Researcher: A phenylalanine on the first helix of the target, a bacterial SCP2 domain-containing protein, sits amid the loops of our nanobody binder.

The target is: MEFTALLSFLVSIFDGAAKTNENFKKFLMGHECAIVIKTKDNKLGKRFIFKGGQFSADDALSDFDAAMVWSDETTAFNGMKDGEEGIKRALQNHFVSIDGKVHDFTWFGAVLKFCTT

The starting nanobody is: EVKLVESGGGLVQPGGSLRLSCAASGFAVGISNVGWYRQTPGKQRDLVADILRDGNINYGDSVKGRFTISRDNTKNTVYLQMNSLKPEDTAVYYCARITALGGFFDIYWGQGTQVTVSS

Modelled complex:
Amino acid sequence: MEFTALLSFLVSIFDGAAKTNENFKKFLMGHECAIVIKTKDNKLGKRFIFKGGQFSADDALSDFDAAMVWSDETTAFNGMKDGEEGIKRALQNHFVSIDGKVHDFTWFGAVLKFCTT
Amino acid sequence: EVKLVESGGGLVQPGGSLRLSCAASGFAVGISNVGWYRQTPGKQRDLVADILRDGNINYGDSVKGRFTISRDNTKNTVYLQMNSLKPEDTAVYYCARITALGGFFDIYWGQGTQVTVSS
Repeated sequence: MEFTALLSFLVSIFDGAAKTNENFKKFLMGHECAIVIKTKDNKLGKRFIFKGGQFSADDALSDFDAAMVWSDETTAFNGMKDGEEGIKRALQNHFVSIDGKVHDFTWFGAVLKFCTT
Repeated sequence: EVKLVESGGGLVQPGGSLRLSCAASGFAVGISNVGWYRQTPGKQRDLVADILRDGNINYGDSVKGRFTISRDNTKNTVYLQMNSLKPEDTAVYYCARITALGGFFDIYWGQGTQVTVSS
């Protein structure tokens, strides 16, 4: 229920920062990737695209460099609402898995940190 | 105590208009992330529109050009003007405040207001 609202909020803050924050624009120039956050059943999720110093998003759940794959939407929201530490606990407890390139996932963590601190 | 109270919902014919209000207390809307979401039974709460603390505004694709979000800081209220309403806009509309402080996210929901678009 709240997972999709959180994903939409992330799109809103990344889109805003990419348009108005010069330090974030510079940060985005350093890396390109496509990140998916989704549920294991592929019913819910969002793709976050970082290319050419710009950000966009769509509803595709395939064709990514890395994916954060959550067991279900309740587990996803409970993990993600607690940020980096929540995601670490969820990884340790096998509530989420990473599919694809770990370094792109790690870089996405830096994006989150940039926009939420 | 954070509180959000939605009003302005109702029954309207296709093509009609409604204005929703979200009266907030316990926080200042002018420096907060506040948005409108809508939900039909058994589905997720989908973004309709938000206005972020930095002033950036976003709309869901299905409402762009028809809906307008605004805020009045003196009344501590966020509005959603809904024009050219369609049957598919029928939903419960929720006002929400989303905080992103210290790496944590919290969502504070209002009680919701029903919008029904039907002939």

Modeller: That is target F9, numbering each chain sequentially rather than by an antibody scheme. Binder N33 in CDR1 and I98, A100 and F105 in CDR3 surround it. CDR2 hydrogen-bonds to target S12, and the framework covers the target's N-terminus. All structures and binding outcomes here come from computation, not measurement.

Researcher: What does D54→N + N56→S + F104→K do?

Modeller: It is predicted to improve binding greatly, and becomes the parent for further mutations. In CDR2, N54 and S56 only graze target G16 and T20, while K104 keeps phenylalanine's contact with target D82, plausibly adding charge attraction. Binder G102 and G103 gain hydrogen bonds to target T116. No single mutation can take the credit.

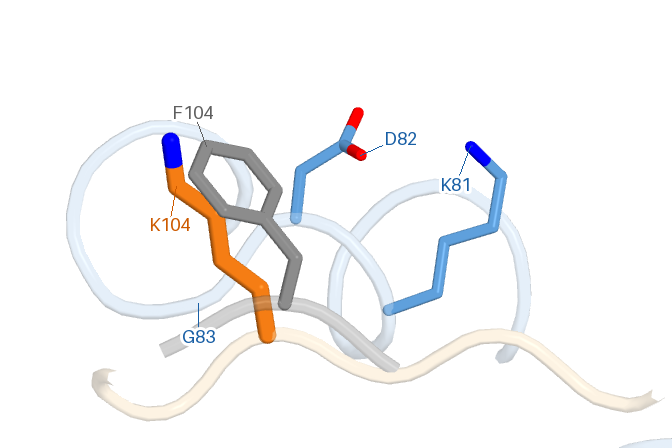
F104→K beside target K81, D82 and G83, with the old side chain gray, the new one orange and target residues blue. Only one of the repeated predictions is pictured each time, with dashes for its possible hydrogen bonds; the text counts only contacts that most of the models share.

Researcher: And L52→N + F105→Q + I107→F?

Modeller: Predicted binding is severely impaired, with no reliable placement of the nanobody. In the parent, L52 covers target S12 and I13, F105 fills a hydrophobic patch around target F9, and I107 meets target F77. Making two of these polar may be the cost.

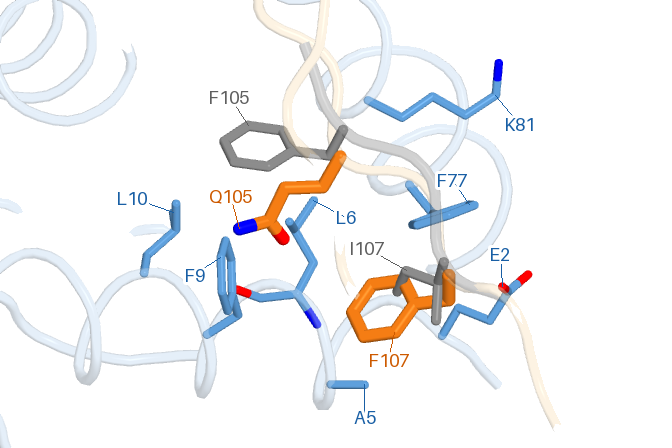
F105→Q + I107→F overlaid on the parent's pose, near target L6, F9, L10 and F77.

Researcher: How about T99→V + F105→I?

Modeller: This design is predicted to improve binding and is the new parent. Position 99 has no lasting target contact either way. I105 touches less than phenylalanine, but keeps target F9, T116 and the backbone bond to K81. Binder L101 and G103 now bond to the backbone of target T116, suggesting a better-seated loop.

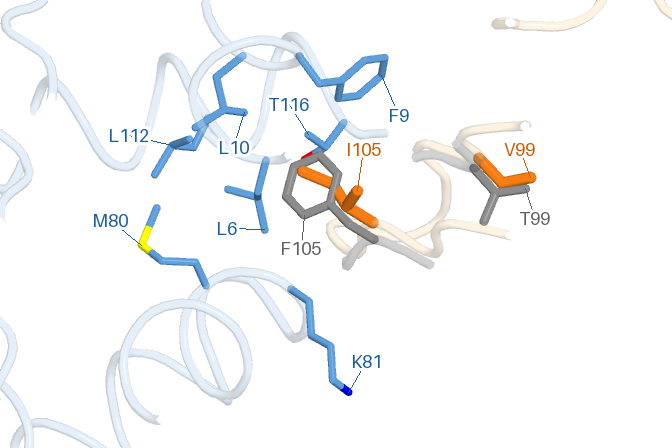
T99→V + F105→I with target F9, K81 and T116.

Researcher: What of L101→D + G103→N + I107→V?

Modeller: They are expected to impair binding sharply. Positions 101 and 103 lose their backbone bonds to target T116, with N103 bonding to target G83 instead. The shorter V107 no longer reaches target F77.

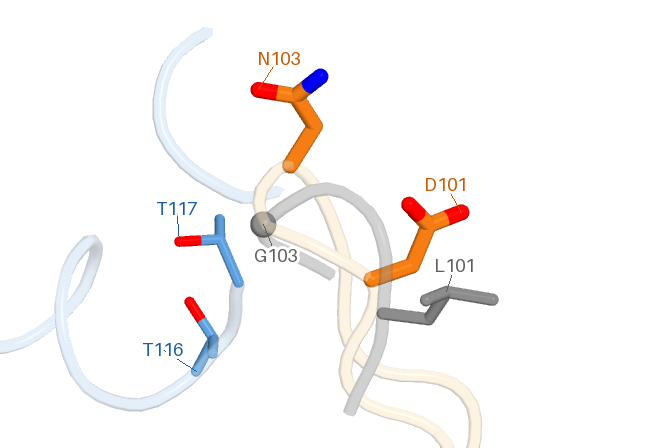
L101→D + G103→N near target T116 and T117.

Researcher: And N58→H + I98→M + G102→T?

Modeller: Modelled binding hardly changes, so the parent stays. H58 keeps target S12 and adds D15, M98 still rests on target F9, and T102 retains its backbone bond. Losing the bond from L101 to target T116, and I107's contact with target F77, may offset the gains.

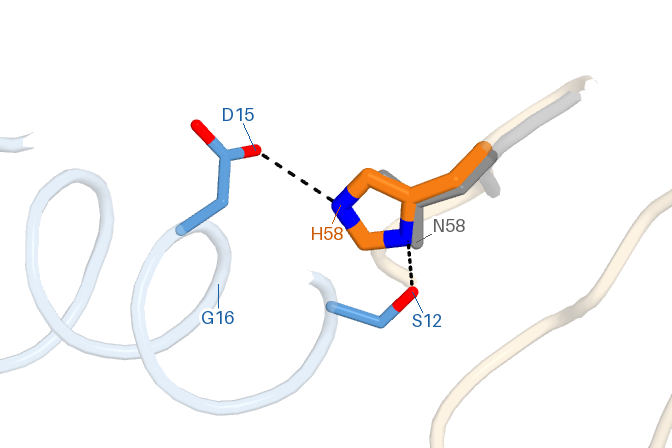
N58→H with target S12, D15 and G16.

Researcher: What happens with D50→I + G103→A?

Modeller: The prediction is about level, and neither is kept. Position 50 trades a hydrogen bond to target S12 for nonpolar contact with F9. The small A103 touches target L112 and still hydrogen-bonds to T116, though binder L101 loses its bond there.

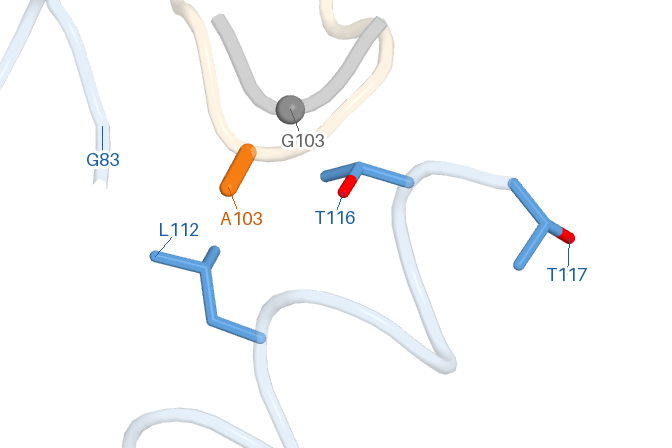
G103→A among target G83, L112, T116 and T117.

Researcher: And L52→V + G102→N?

Modeller: Predicted binding is much the same, leaving the parent in place. V52 keeps target S12 but loses I13. N102 preserves the bond to target T116, which uses the backbone and so needs no particular side-chain group.

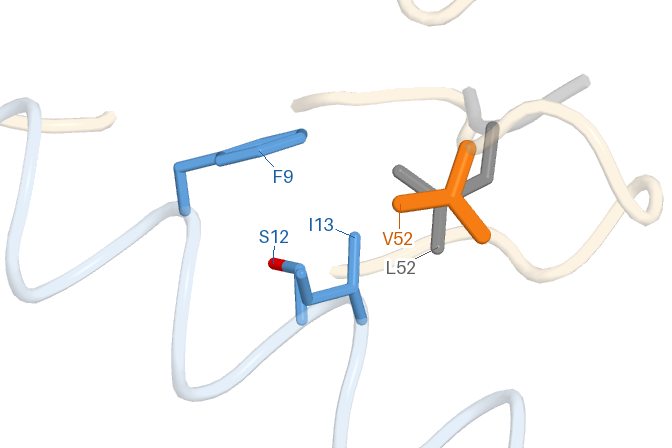
L52→V beside target F9, S12 and I13.

Researcher: How does N58→R + L101→H + I105→K fare?

Modeller: It is predicted to impair binding heavily, and yields no dependable pose. Lysine would put a charge where I105 lies against target F9, a plausible penalty, but the other mutations also alter residues that bond to target S12 and T116.

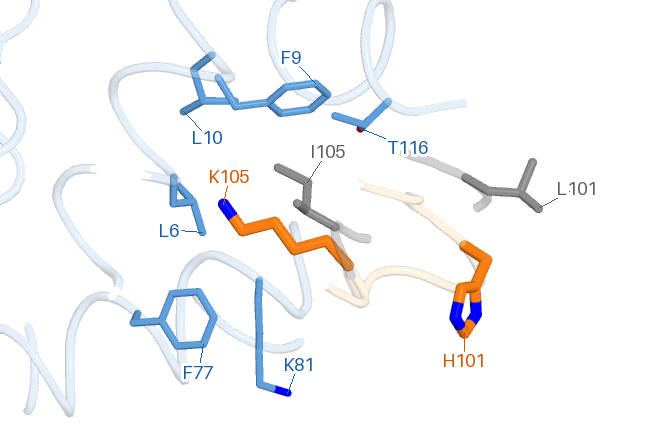
L101→H + I105→K overlaid on the parent's pose, near target F9, K81 and T116.

Researcher: What about L52→I + I105→Y?

Modeller: That pair is predicted to impair binding. I52 keeps leucine's contacts, and Y105 adds target L6 and L10. However, L101 and G103 lose their backbone-to-backbone bonds with target T116, so the ring may gain contact at the expense of loop fit.

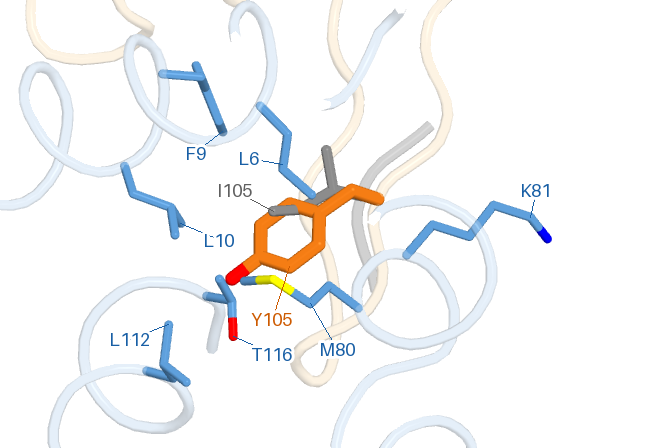
I105→Y with target L6, F9, L10 and T116.

Researcher: And N54→T + S56→L?

Modeller: There is no real change in expected binding, and the parent stands. T54 gives up the hydrogen bond to target T20, while L56 settles against target G16, which serine only brushes. The two may cancel, or both matter little.

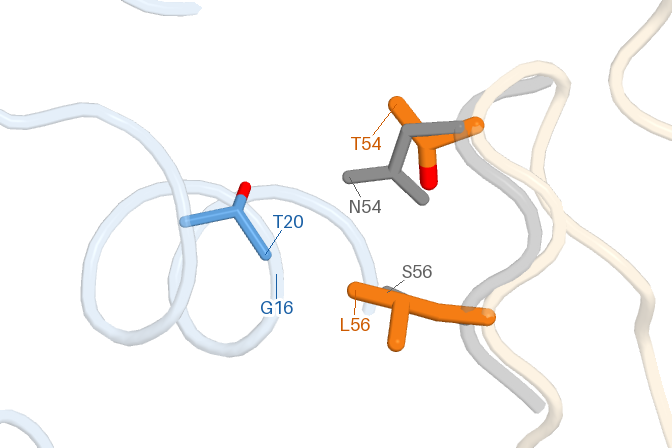
N54→T + S56→L near target G16 and T20.

Researcher: What does N33→I + I107→K give?

Modeller: A large predicted impairment, with no trustworthy pose to inspect. In the parent, N33 lies against target F9 and I107 against target F77. Lysine may suit the latter nonpolar contact poorly, but the mutations cannot be separated.

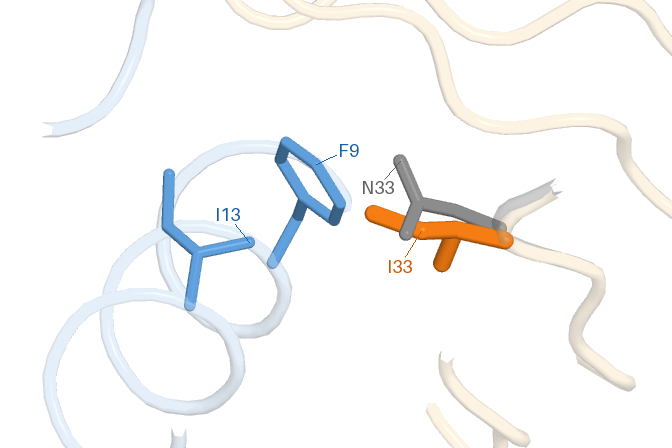
N33→I overlaid on the parent's pose, beside target F9 and I13.

Researcher: And N33→Q + N58→P + L101→F?

Modeller: Binding is again predicted to be greatly impaired, and the placement is uncertain. Proline cannot reproduce the N58 side chain's hydrogen bonding at target S12 and may distort the strand, though the changes beside target F9 and T116 could also contribute.

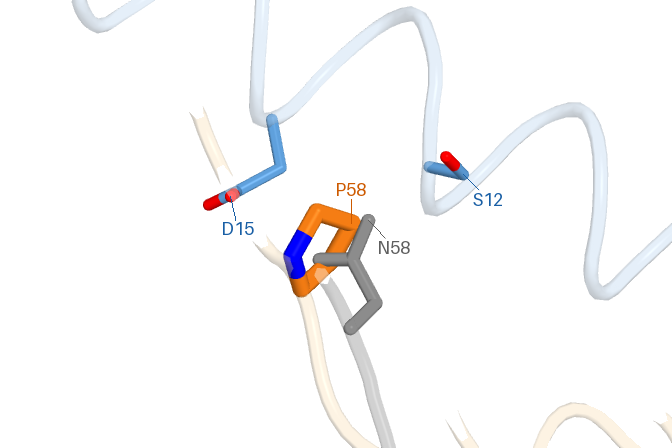
N58→P with target S12 and D15.

Researcher: How about N33→Q + N54→W?

Modeller: These strongly impair modelled binding. Q33 still touches target F9, but W54 loses the bond to target T20, and L101 and G102 lose theirs to target T116. Since T54 also loses its bond in a design that holds level, I suspect the longer Q33 or tryptophan's bulk.

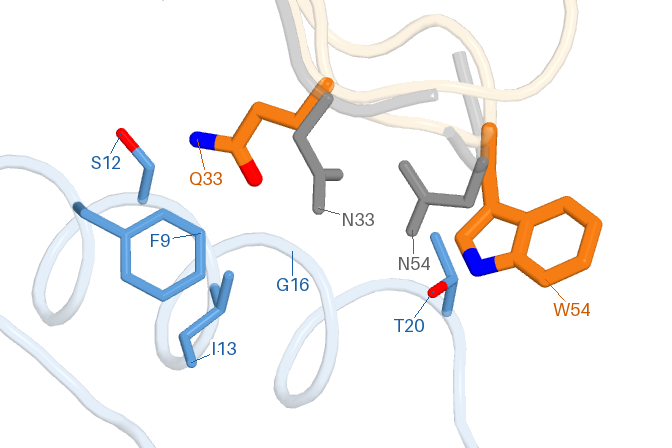
N33→Q + N54→W near target F9, I13 and T20.

Researcher: And D50→L + I105→W?

Modeller: The design is predicted to impair binding markedly. L50 exchanges target S12 for F9, much as isoleucine does. W105 spreads over target L6, L10 and L112, while framework Q44 and R45 lose bonds to the target's N-terminal backbone. The large ring may shift the whole nanobody.

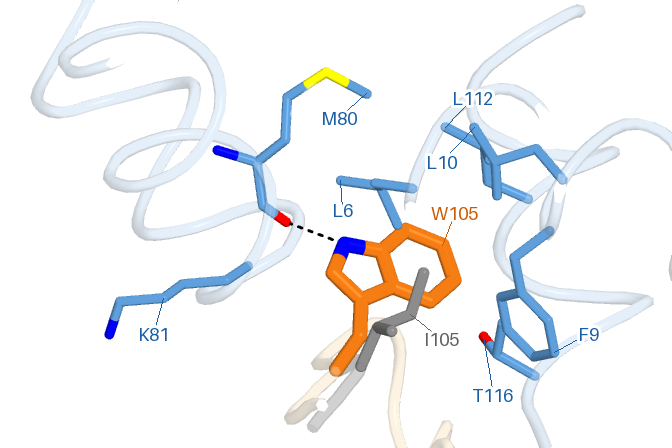
I105→W among target L6, F9, L10, M80 and L112.

Researcher: What comes of S56→D + L101→V + G103→F?

Modeller: Computed binding is impaired. D56 only skims the target. F103 gains contact with target G83, G109, L112 and K113, but positions 101 to 103 all lose their backbone-to-backbone bonds with target T116. CDR2 also loses bonds from N54 and N58.

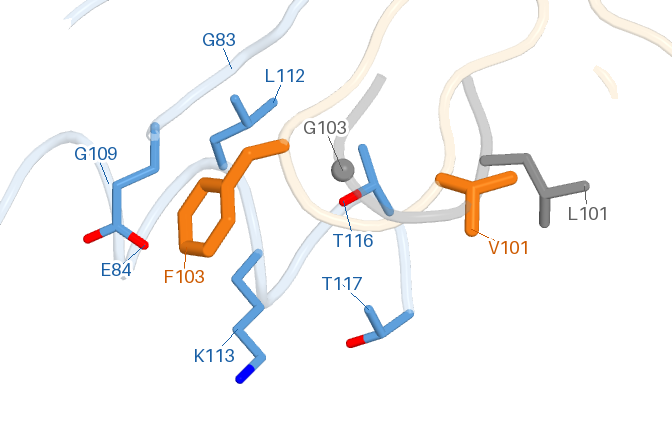
L101→V + G103→F with target G83, L112, K113 and T116.

Researcher: And L52→Y + L101→S + I105→W?

Modeller: They are expected to impair binding severely, and no convincing complex emerges. Large rings replace aliphatic side chains facing target I13 and F9, so crowding is possible, but there are no contacts to confirm it.

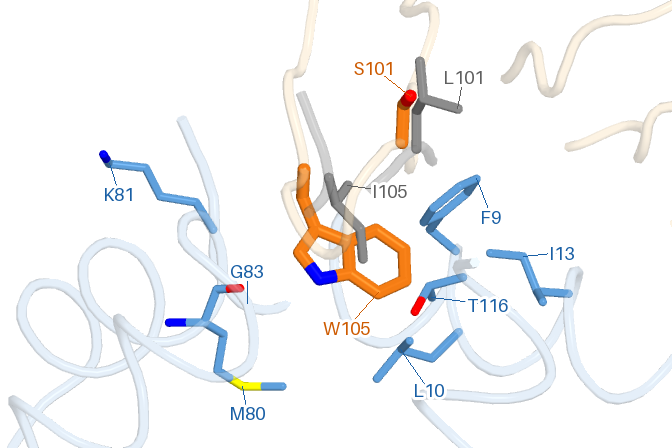
L101→S + I105→W near target F9, L10, K81 and T116.

Researcher: What about I98→S + A100→W + G103→Q?

Modeller: The prediction is greatly impaired binding. S98 and W100 still touch target F9, and W100 adds target L10, but Q103 swaps target T116 for G83 and E84. L101, Q44 and R45 each lose a hydrogen bond, suggesting that extra bulk unseats the interface.

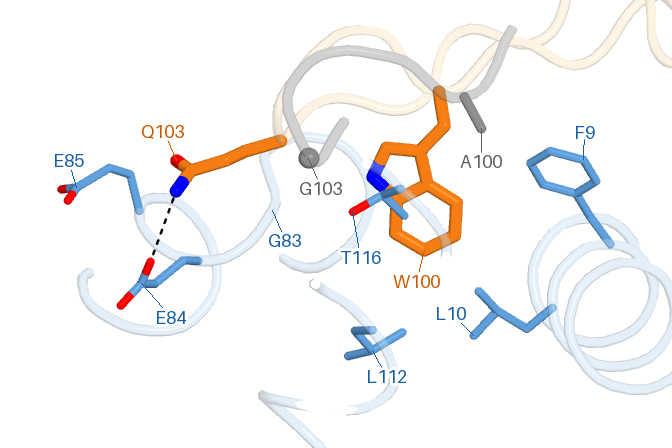
A100→W + G103→Q with target F9, L10, G83, E84 and T116.

Researcher: Which design comes out best overall?

Modeller: The one carrying D54→N + N56→S + T99→V + F104→K + F105→I, which has a confidently modelled interface and is predicted to improve binding greatly over the start.

Its sequence is: EVKLVESGGGLVQPGGSLRLSCAASGFAVGISNVGWYRQTPGKQRDLVADILRNGSINYGDSVKGRFTISRDNTKNTVYLQMNSLKPEDTAVYYCARIVALGGKIDIYWGQGTQVTVSS

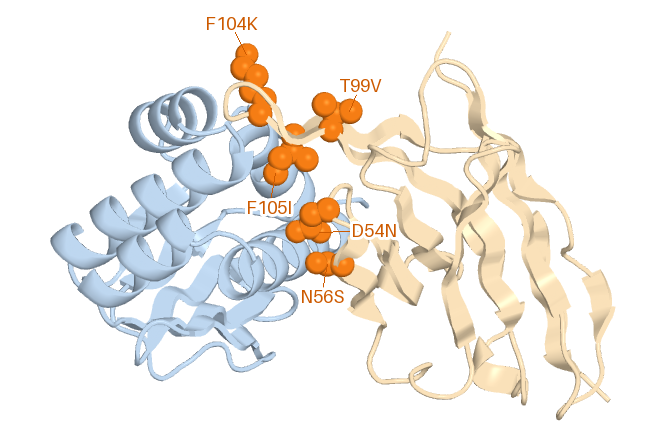
The whole final complex, with the target pale blue, the binder pale orange and side chains that differ from the start as orange spheres.

Researcher: So what does this target want from a binder?

Modeller: The predictions favor modest side chains around target F9: binder N33, I98, A100 and I105, with hydrophobic I107 on target F77. They favor a CDR3 backbone that bonds to target T116 through positions 101 to 103 and to target K81 through 105, with glycine or alanine at 103 and probably lysine at 104 beside target D82. Polar N58 bonds to target S12, aliphatic L52 rests alongside, and framework Q44, R45 and W109 hold the target's N-terminus. Binder positions 50, 56 and 102 accept some variety.

Because the mutations come in groups, individual preferences remain inferences. Still, the predictions disfavor glutamine, lysine or large rings at 105, bulk at 100 or 103, and replacing N33, L101 or I107. Extra side-chain contact seems a poor trade when it costs several backbone hydrogen bonds.